User: The target is the head-tail joining protein: MLSGYVPVTRRRRGPASKDQYGNPVPGQWENVALPPAVFAPATSTEPISAGAMPVTVPAALYWRNTTIDVTAEDHLIVDGIEYRVEGRPSPYPKGMVVQIRANEDKVSE

The starting minibinder is: NNEEEEERKRIKRQLKIDRKQYRAARKRLRILKAALAKAGGERARDLRIMIDAAEKQITWLKIQIFILEEDL

Co-folded model of the target and the binder:
């Protein structure tokens, strides 16, 4: 079924700040390597490529024997594809599961 | 020893259940997608909700099966 672990990058917005006039400035996106995870896409047996992505791709990530700092506002990058976190990451008795979905706004023309 | 063997039996029984549910979820997803291809409007919206739920169930079942296979 699944054969191993893949690299995962967390993309998170850094702390918000204010400019010299007091106007809010959103934090910058920051990338952090996470421990490798099991990647479980829902349906496709074909690889997702950078230029030929399906319209929407639900998937899950699983980390065994650990908890991972991931929130619903984070994006996760797997094999060059950026996914949004859906819902809350789920603690599981032997690890942690995170539901994800491919970002539809990033579909290439 | 006896505890390890009883645990392996539990895992094998659960794997049978989860693999059956996985196959059923995949079949349901195929049926829903075929129906979506012929649907419009509000029906298509409802079918997309059901498809989304089935796809999430499949990802969850893949993870559960992986965990059980690793423990076997």

Reply: Every structure and binding outcome here comes from computation, not from experiment.

User: What happens with the binder mutations Lys62→Leu and Glu70→Met?

Reply: Lys62 touches target Leu2 and Ala40 and hydrogen-bonds to the backbone of target Pro41, while Glu70 forms a salt bridge with target Arg64. Predicted binding is greatly reduced, so the start remains the working design. The mutant has no reliable pose. Neither new side chain can make those polar bonds, a plausible cause, though the two mutations cannot be separated.

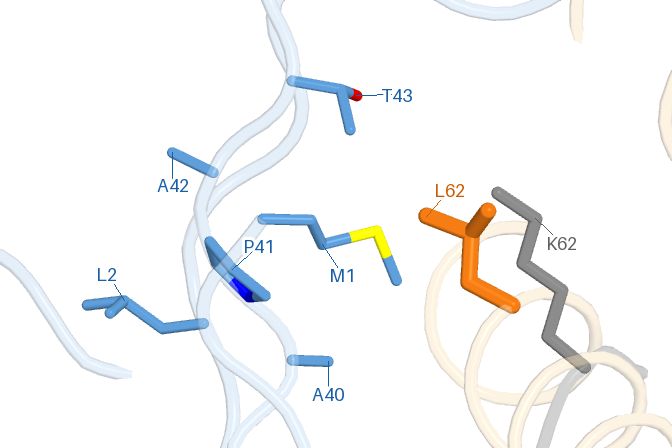
Lys62→Leu near target Leu2, Ala40 and Pro41, with the old side chain gray, the new one orange and target residues blue. Only one of the repeated predictions is pictured each time, with dashes for its possible hydrogen bonds; a bond that most other predictions lack is treated as absent in the text.

User: What about Glu55→Lys with Asp71→Gln?

Reply: Glu55 rests on target Ala42 and Pro58, and Asp71 pairs with target Arg64. This mutant has sharply reduced predicted binding and is dropped. It cannot be placed confidently on the target. Losing the salt bridge may matter, but either mutation could be responsible.

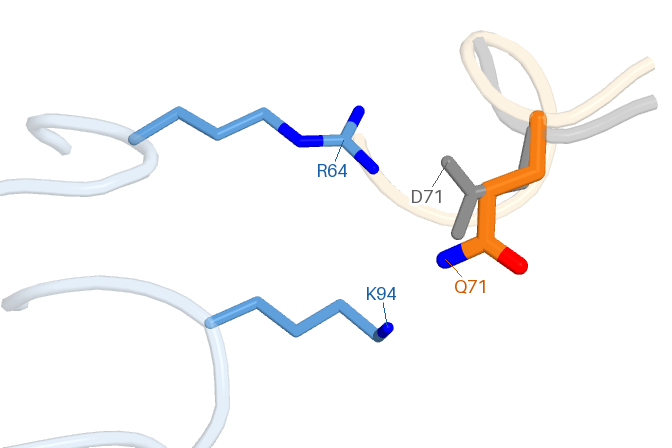
Asp71→Gln, overlaid on the earlier pose, near target Arg64 and Lys94.

User: And Lys27→Arg?

Reply: Lys27, on the first helix, makes no lasting target contact. Predicted binding is unchanged, and lysine stays. Arginine keeps the charge and likewise finds no partner.

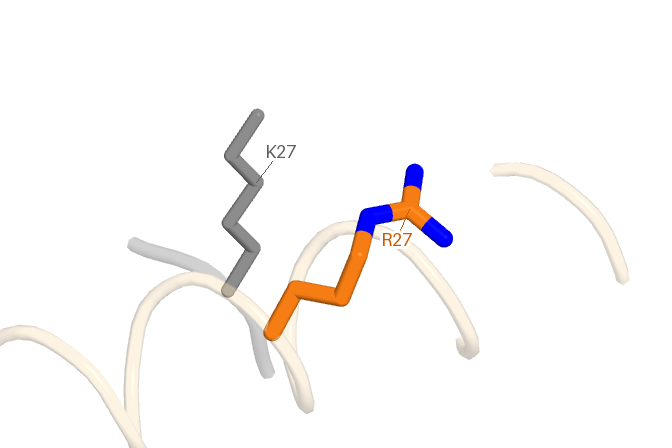
Lys27→Arg, with no target residue close enough to show.

User: How do Thr59→Ile and Gln64→Asn fare?

Reply: On the second helix, Thr59 touches target Ala42 and Ala59, while Gln64 lies against target Tyr92 and hydrogen-bonds to it. Predicted binding is improved, making this the working design. Ile59 additionally reaches target Pro58 and Ala60, and Asn64 keeps both tyrosine interactions. Binder Trp60 gains contact with target Gln99, and binder Ile63 with target Tyr92 and Val97. Isoleucine probably suits the nonpolar alanine and proline patch better than threonine, although neither mutation is tested alone.

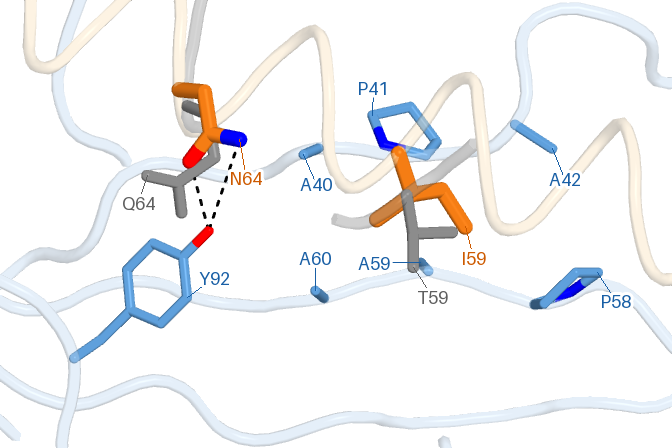
Thr59→Ile and Gln64→Asn with target Ala42, Pro58, Ala59, Ala60 and Tyr92.

User: What do Leu36→Met and Glu55→Ser do?

Reply: Leu36, on the first helix, grazes target Ile48, and Glu55 meets target Ala42 and Pro58. They leave predicted binding essentially unchanged, so neither is kept. Met36 settles against target Ile48, while Ser55 retains only target Pro58. Gains and losses may cancel.

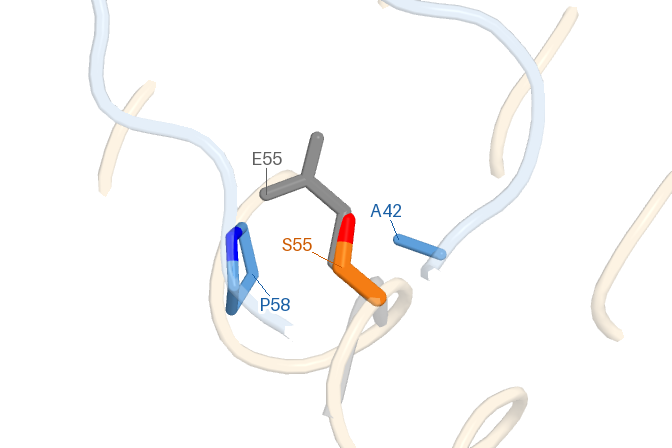
Glu55→Ser beside target Ala42 and Pro58.

User: And Ile67→Met?

Reply: Ile67, on the second helix, sits against target Tyr62 and Tyr92. Predicted binding is greatly reduced, and isoleucine stays. Methionine touches both tyrosines, and binder Glu70 gains a hydrogen bond to target Tyr5. However, binder Trp60, Asn64 and Phe66 lose their packing against target Gln99, Tyr92 and Leu2, respectively. The stiffer, branched isoleucine may seat the whole helix better.

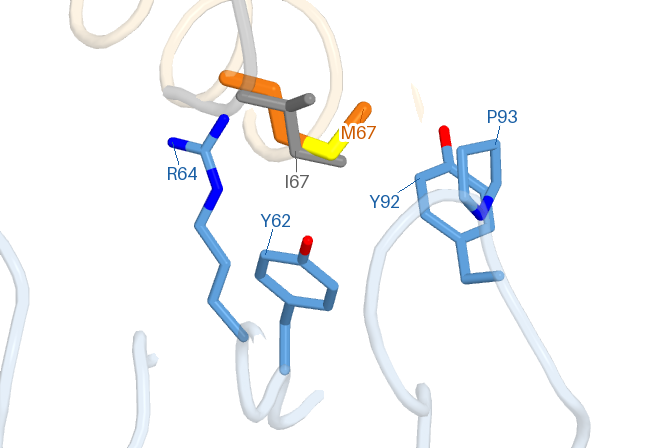
Ile67→Met beside target Tyr62 and Tyr92.

User: What about Glu55→Met?

Reply: Glu55 lies on target Ala42 and Pro58 without a salt bridge. This mutant shows improved predicted binding and becomes the working design. Met55 keeps both contacts and reaches target Ile48. A long, uncharged side chain plausibly fits this nonpolar surface better than charged glutamate or short serine.

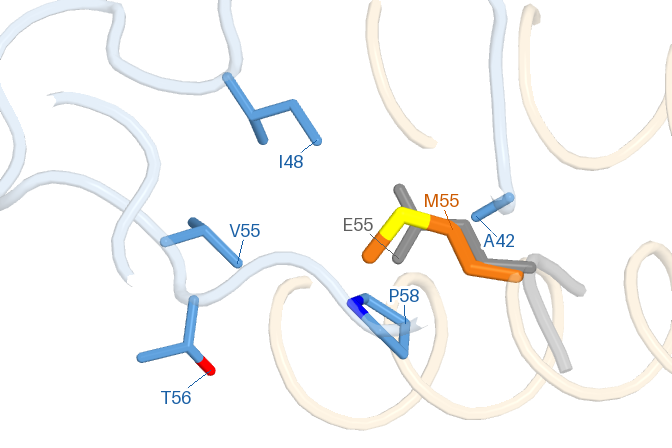
Glu55→Met among target Ala42, Ile48 and Pro58.

User: How does Trp60→Phe fare?

Reply: Trp60, on the second helix, covers target Tyr92, Val97 and Gln99. Predicted binding is improved, and Phe60 joins the working design. It touches the same residues, while binder Ile63 loses target Val97. The smaller ring may fit more comfortably, but the contacts do not explain the gain.

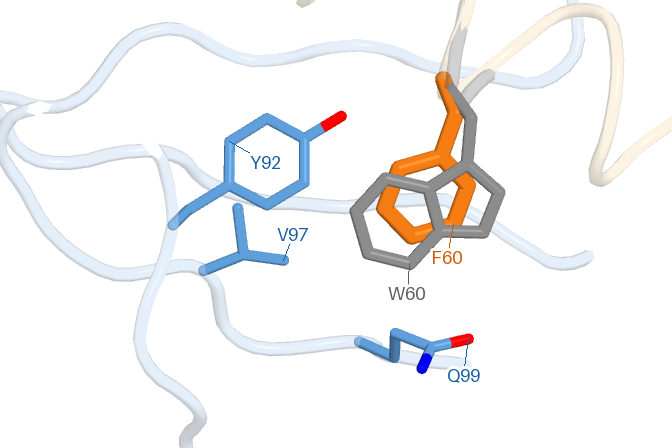
Trp60→Phe with target Tyr92, Val97 and Gln99.

User: And Glu7→Arg with Lys9→Ala?

Reply: Both sit early in the first helix, without stable target contacts. With predicted binding unchanged, neither is carried forward. The replacements also make no steady contact, which probably explains why their charges matter little.

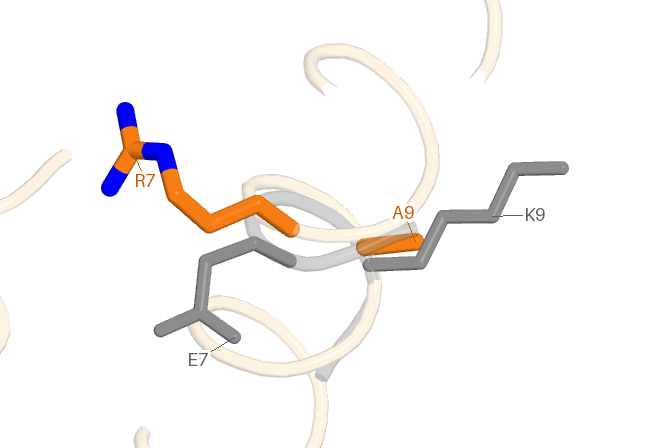
Glu7→Arg and Lys9→Ala, with no target residue in range.

User: What about Arg26→Gln and Met50→Gln?

Reply: Arg26 only brushes target Thr43, and Met50 has no regular target partner. Predicted binding is about the same, and the working design stands. Neither glutamine engages the target, suggesting that these positions are peripheral.

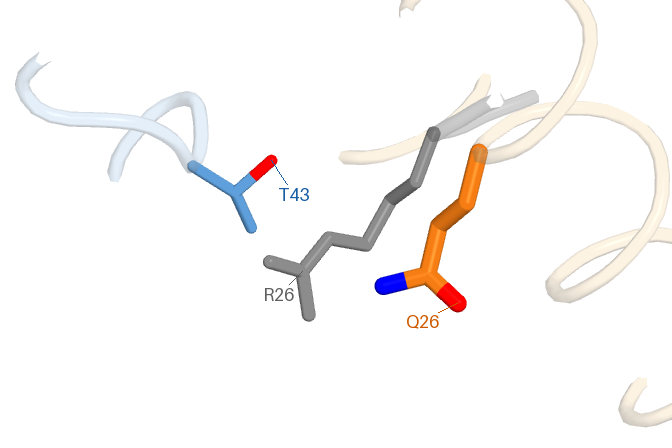
Arg26→Gln near target Thr43.

User: What follows from Phe66→Trp and Glu69→Phe?

Reply: Late in the second helix, Phe66 nestles against target Leu2, Tyr5 and Val38, while Glu69 skims target Met1 and Leu2. Predicted binding is strongly reduced, and both mutations are dropped. Trp66 touches target Gly4 and Val38, and Phe69 finds no steady partner. Binder Tyr22, Lys33 and Lys62 also lose target Met1, Ile48 and Leu2, respectively. The bulkier tryptophan may displace the binder, though its effect is not isolated.

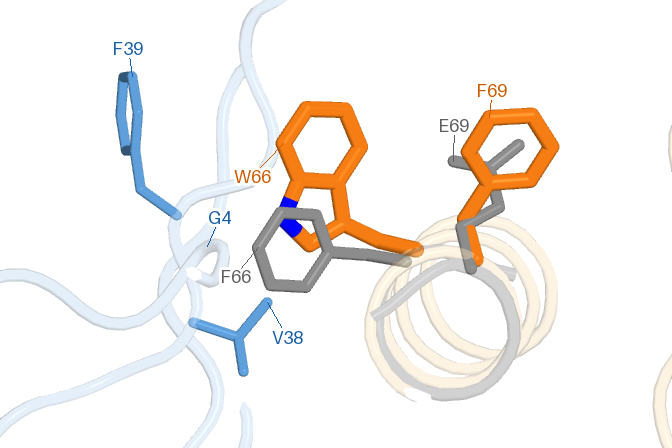
Phe66→Trp and Glu69→Phe near target Gly4, Val38 and Phe39, with the old binder overlaid on the new pose.

User: And Asp52→Trp?

Reply: Asp52, on the second helix, forms a salt bridge with target Arg101. The mutation leaves predicted binding unchanged and is not kept. Trp52 lies on target Thr56 and Pro58, and binder Lys56 gains a hydrogen bond to target Gln99 and moves away from the like-charged target Arg101. These changes may offset the lost bridge.

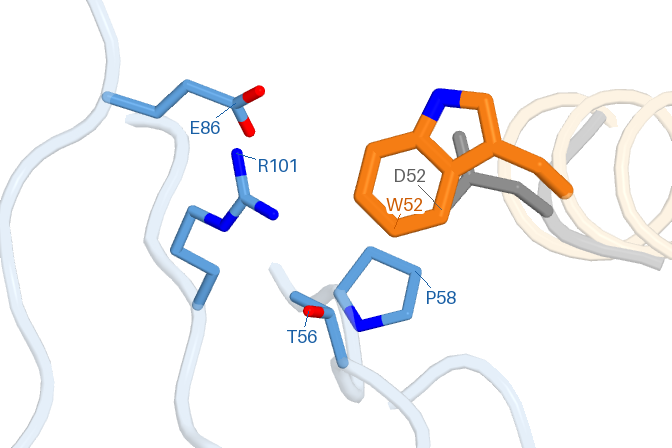
Asp52→Trp with target Thr56, Pro58, Glu86 and Arg101.

User: How do Lys33→Glu and Met55→Gln fare?

Reply: Lys33 hydrogen-bonds to the backbone of target Glu46 and touches target Ile48, while Met55 now touches just target Ala42 and Pro58. Predicted binding holds level, so the working design stays. Glu33 merely grazes target Ile48, but Gln55 preserves methionine's contacts. Length without charge may thus matter more at position 55 than strict hydrophobicity, though the paired mutation clouds this.

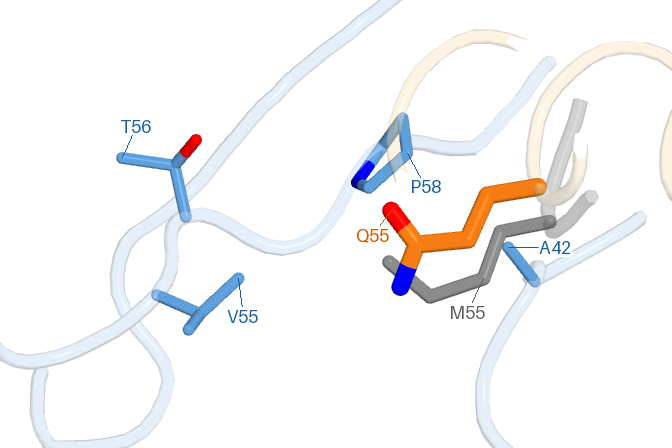
Met55→Gln beside target Ala42 and Pro58.

User: What about Asp71→Glu?

Reply: Asp71, near the binder's end, bridges to target Arg64 and Lys94. Predicted binding is unchanged, and aspartate stays. Glu71 keeps only the lysine bridge but also lies against that residue, which may compensate.

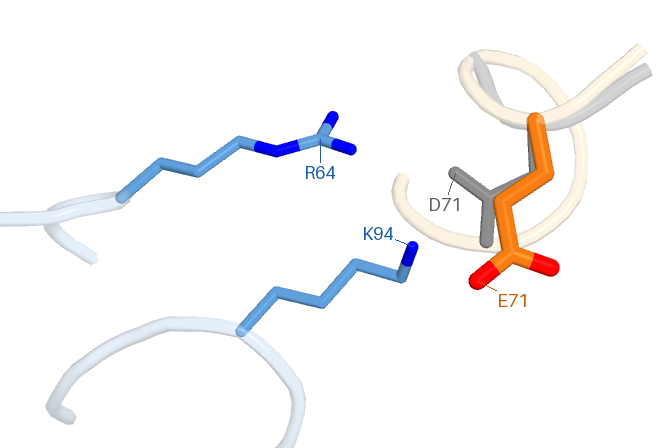
Asp71→Glu with target Arg64 and Lys94.

User: And Ile63→Val?

Reply: Ile63, on the second helix, contacts target Ala40, Tyr62 and Tyr92. Here predicted binding is reduced, so isoleucine is retained. Valine, one carbon smaller, keeps the tyrosines but loses the alanine, probably leaving a gap.

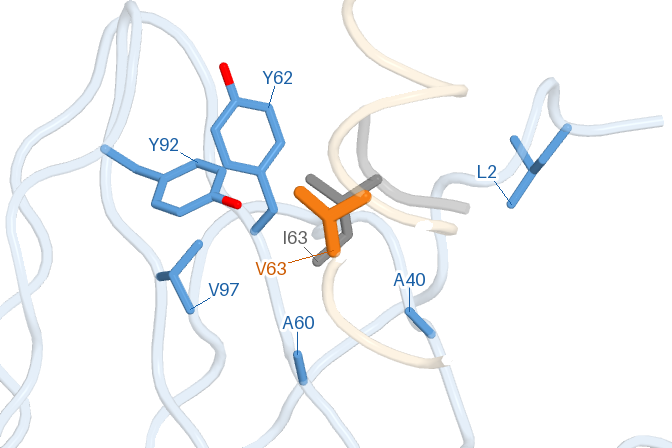
Ile63→Val among target Ala40, Tyr62 and Tyr92.

User: What does Glu69→Lys do?

Reply: Glu69 scarcely reaches target Met1 and Leu2. The charge reversal leaves predicted binding unchanged and is not adopted. Lys69 makes no stable contact, consistent with a position at the interface's edge.

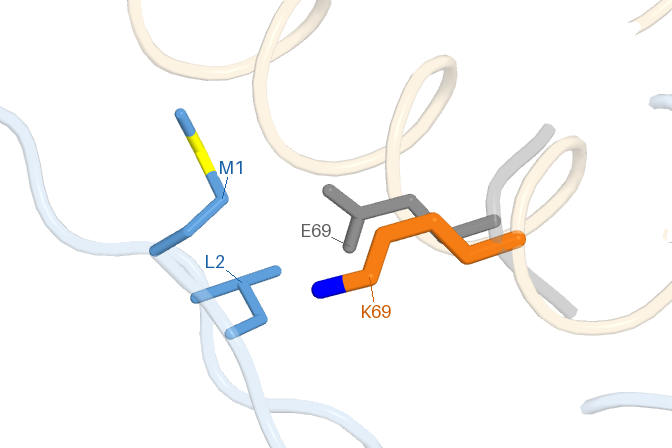
Glu69→Lys near target Met1 and Leu2.

User: Which design is best overall?

Reply: The working design carrying Glu55→Met, Thr59→Ile, Trp60→Phe and Gln64→Asn has a confidently modelled interface and greatly improved predicted binding over the start. Its sequence is: NNEEEEERKRIKRQLKIDRKQYRAARKRLRILKAALAKAGGERARDLRIMIDAAMKQIIFLKINIFILEEDL

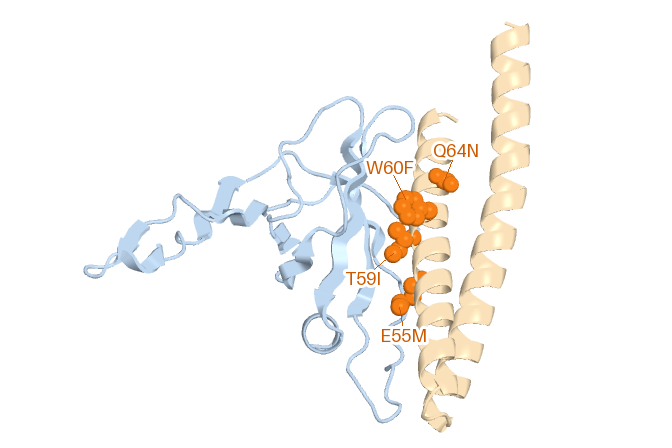
The final complex, with the target pale blue, the binder pale orange and the mutated side chains as orange spheres.

User: What does this target want from a binder?

Reply: The predictions favor a closely fitted, mostly nonpolar face on the binder's second helix. That means a long, uncharged residue at 55 and isoleucine at 59 over target Ala42 and Pro58. Around target Tyr92, they favor phenylalanine at 60, isoleucines at 63 and 67, and a hydrogen-bonding amide at 64, with 59 and 64 supported only as a pair.

Less certainly, they favor keeping binder Lys62 for its backbone hydrogen bond, Phe66 against the target's N-terminal region, and acids at 70 and 71 facing target Arg64 and Lys94. They argue against shortening 63, putting flexible methionine at 67, or combining larger aromatics at 66 and 69, and show little to gain from mutations away from the interface.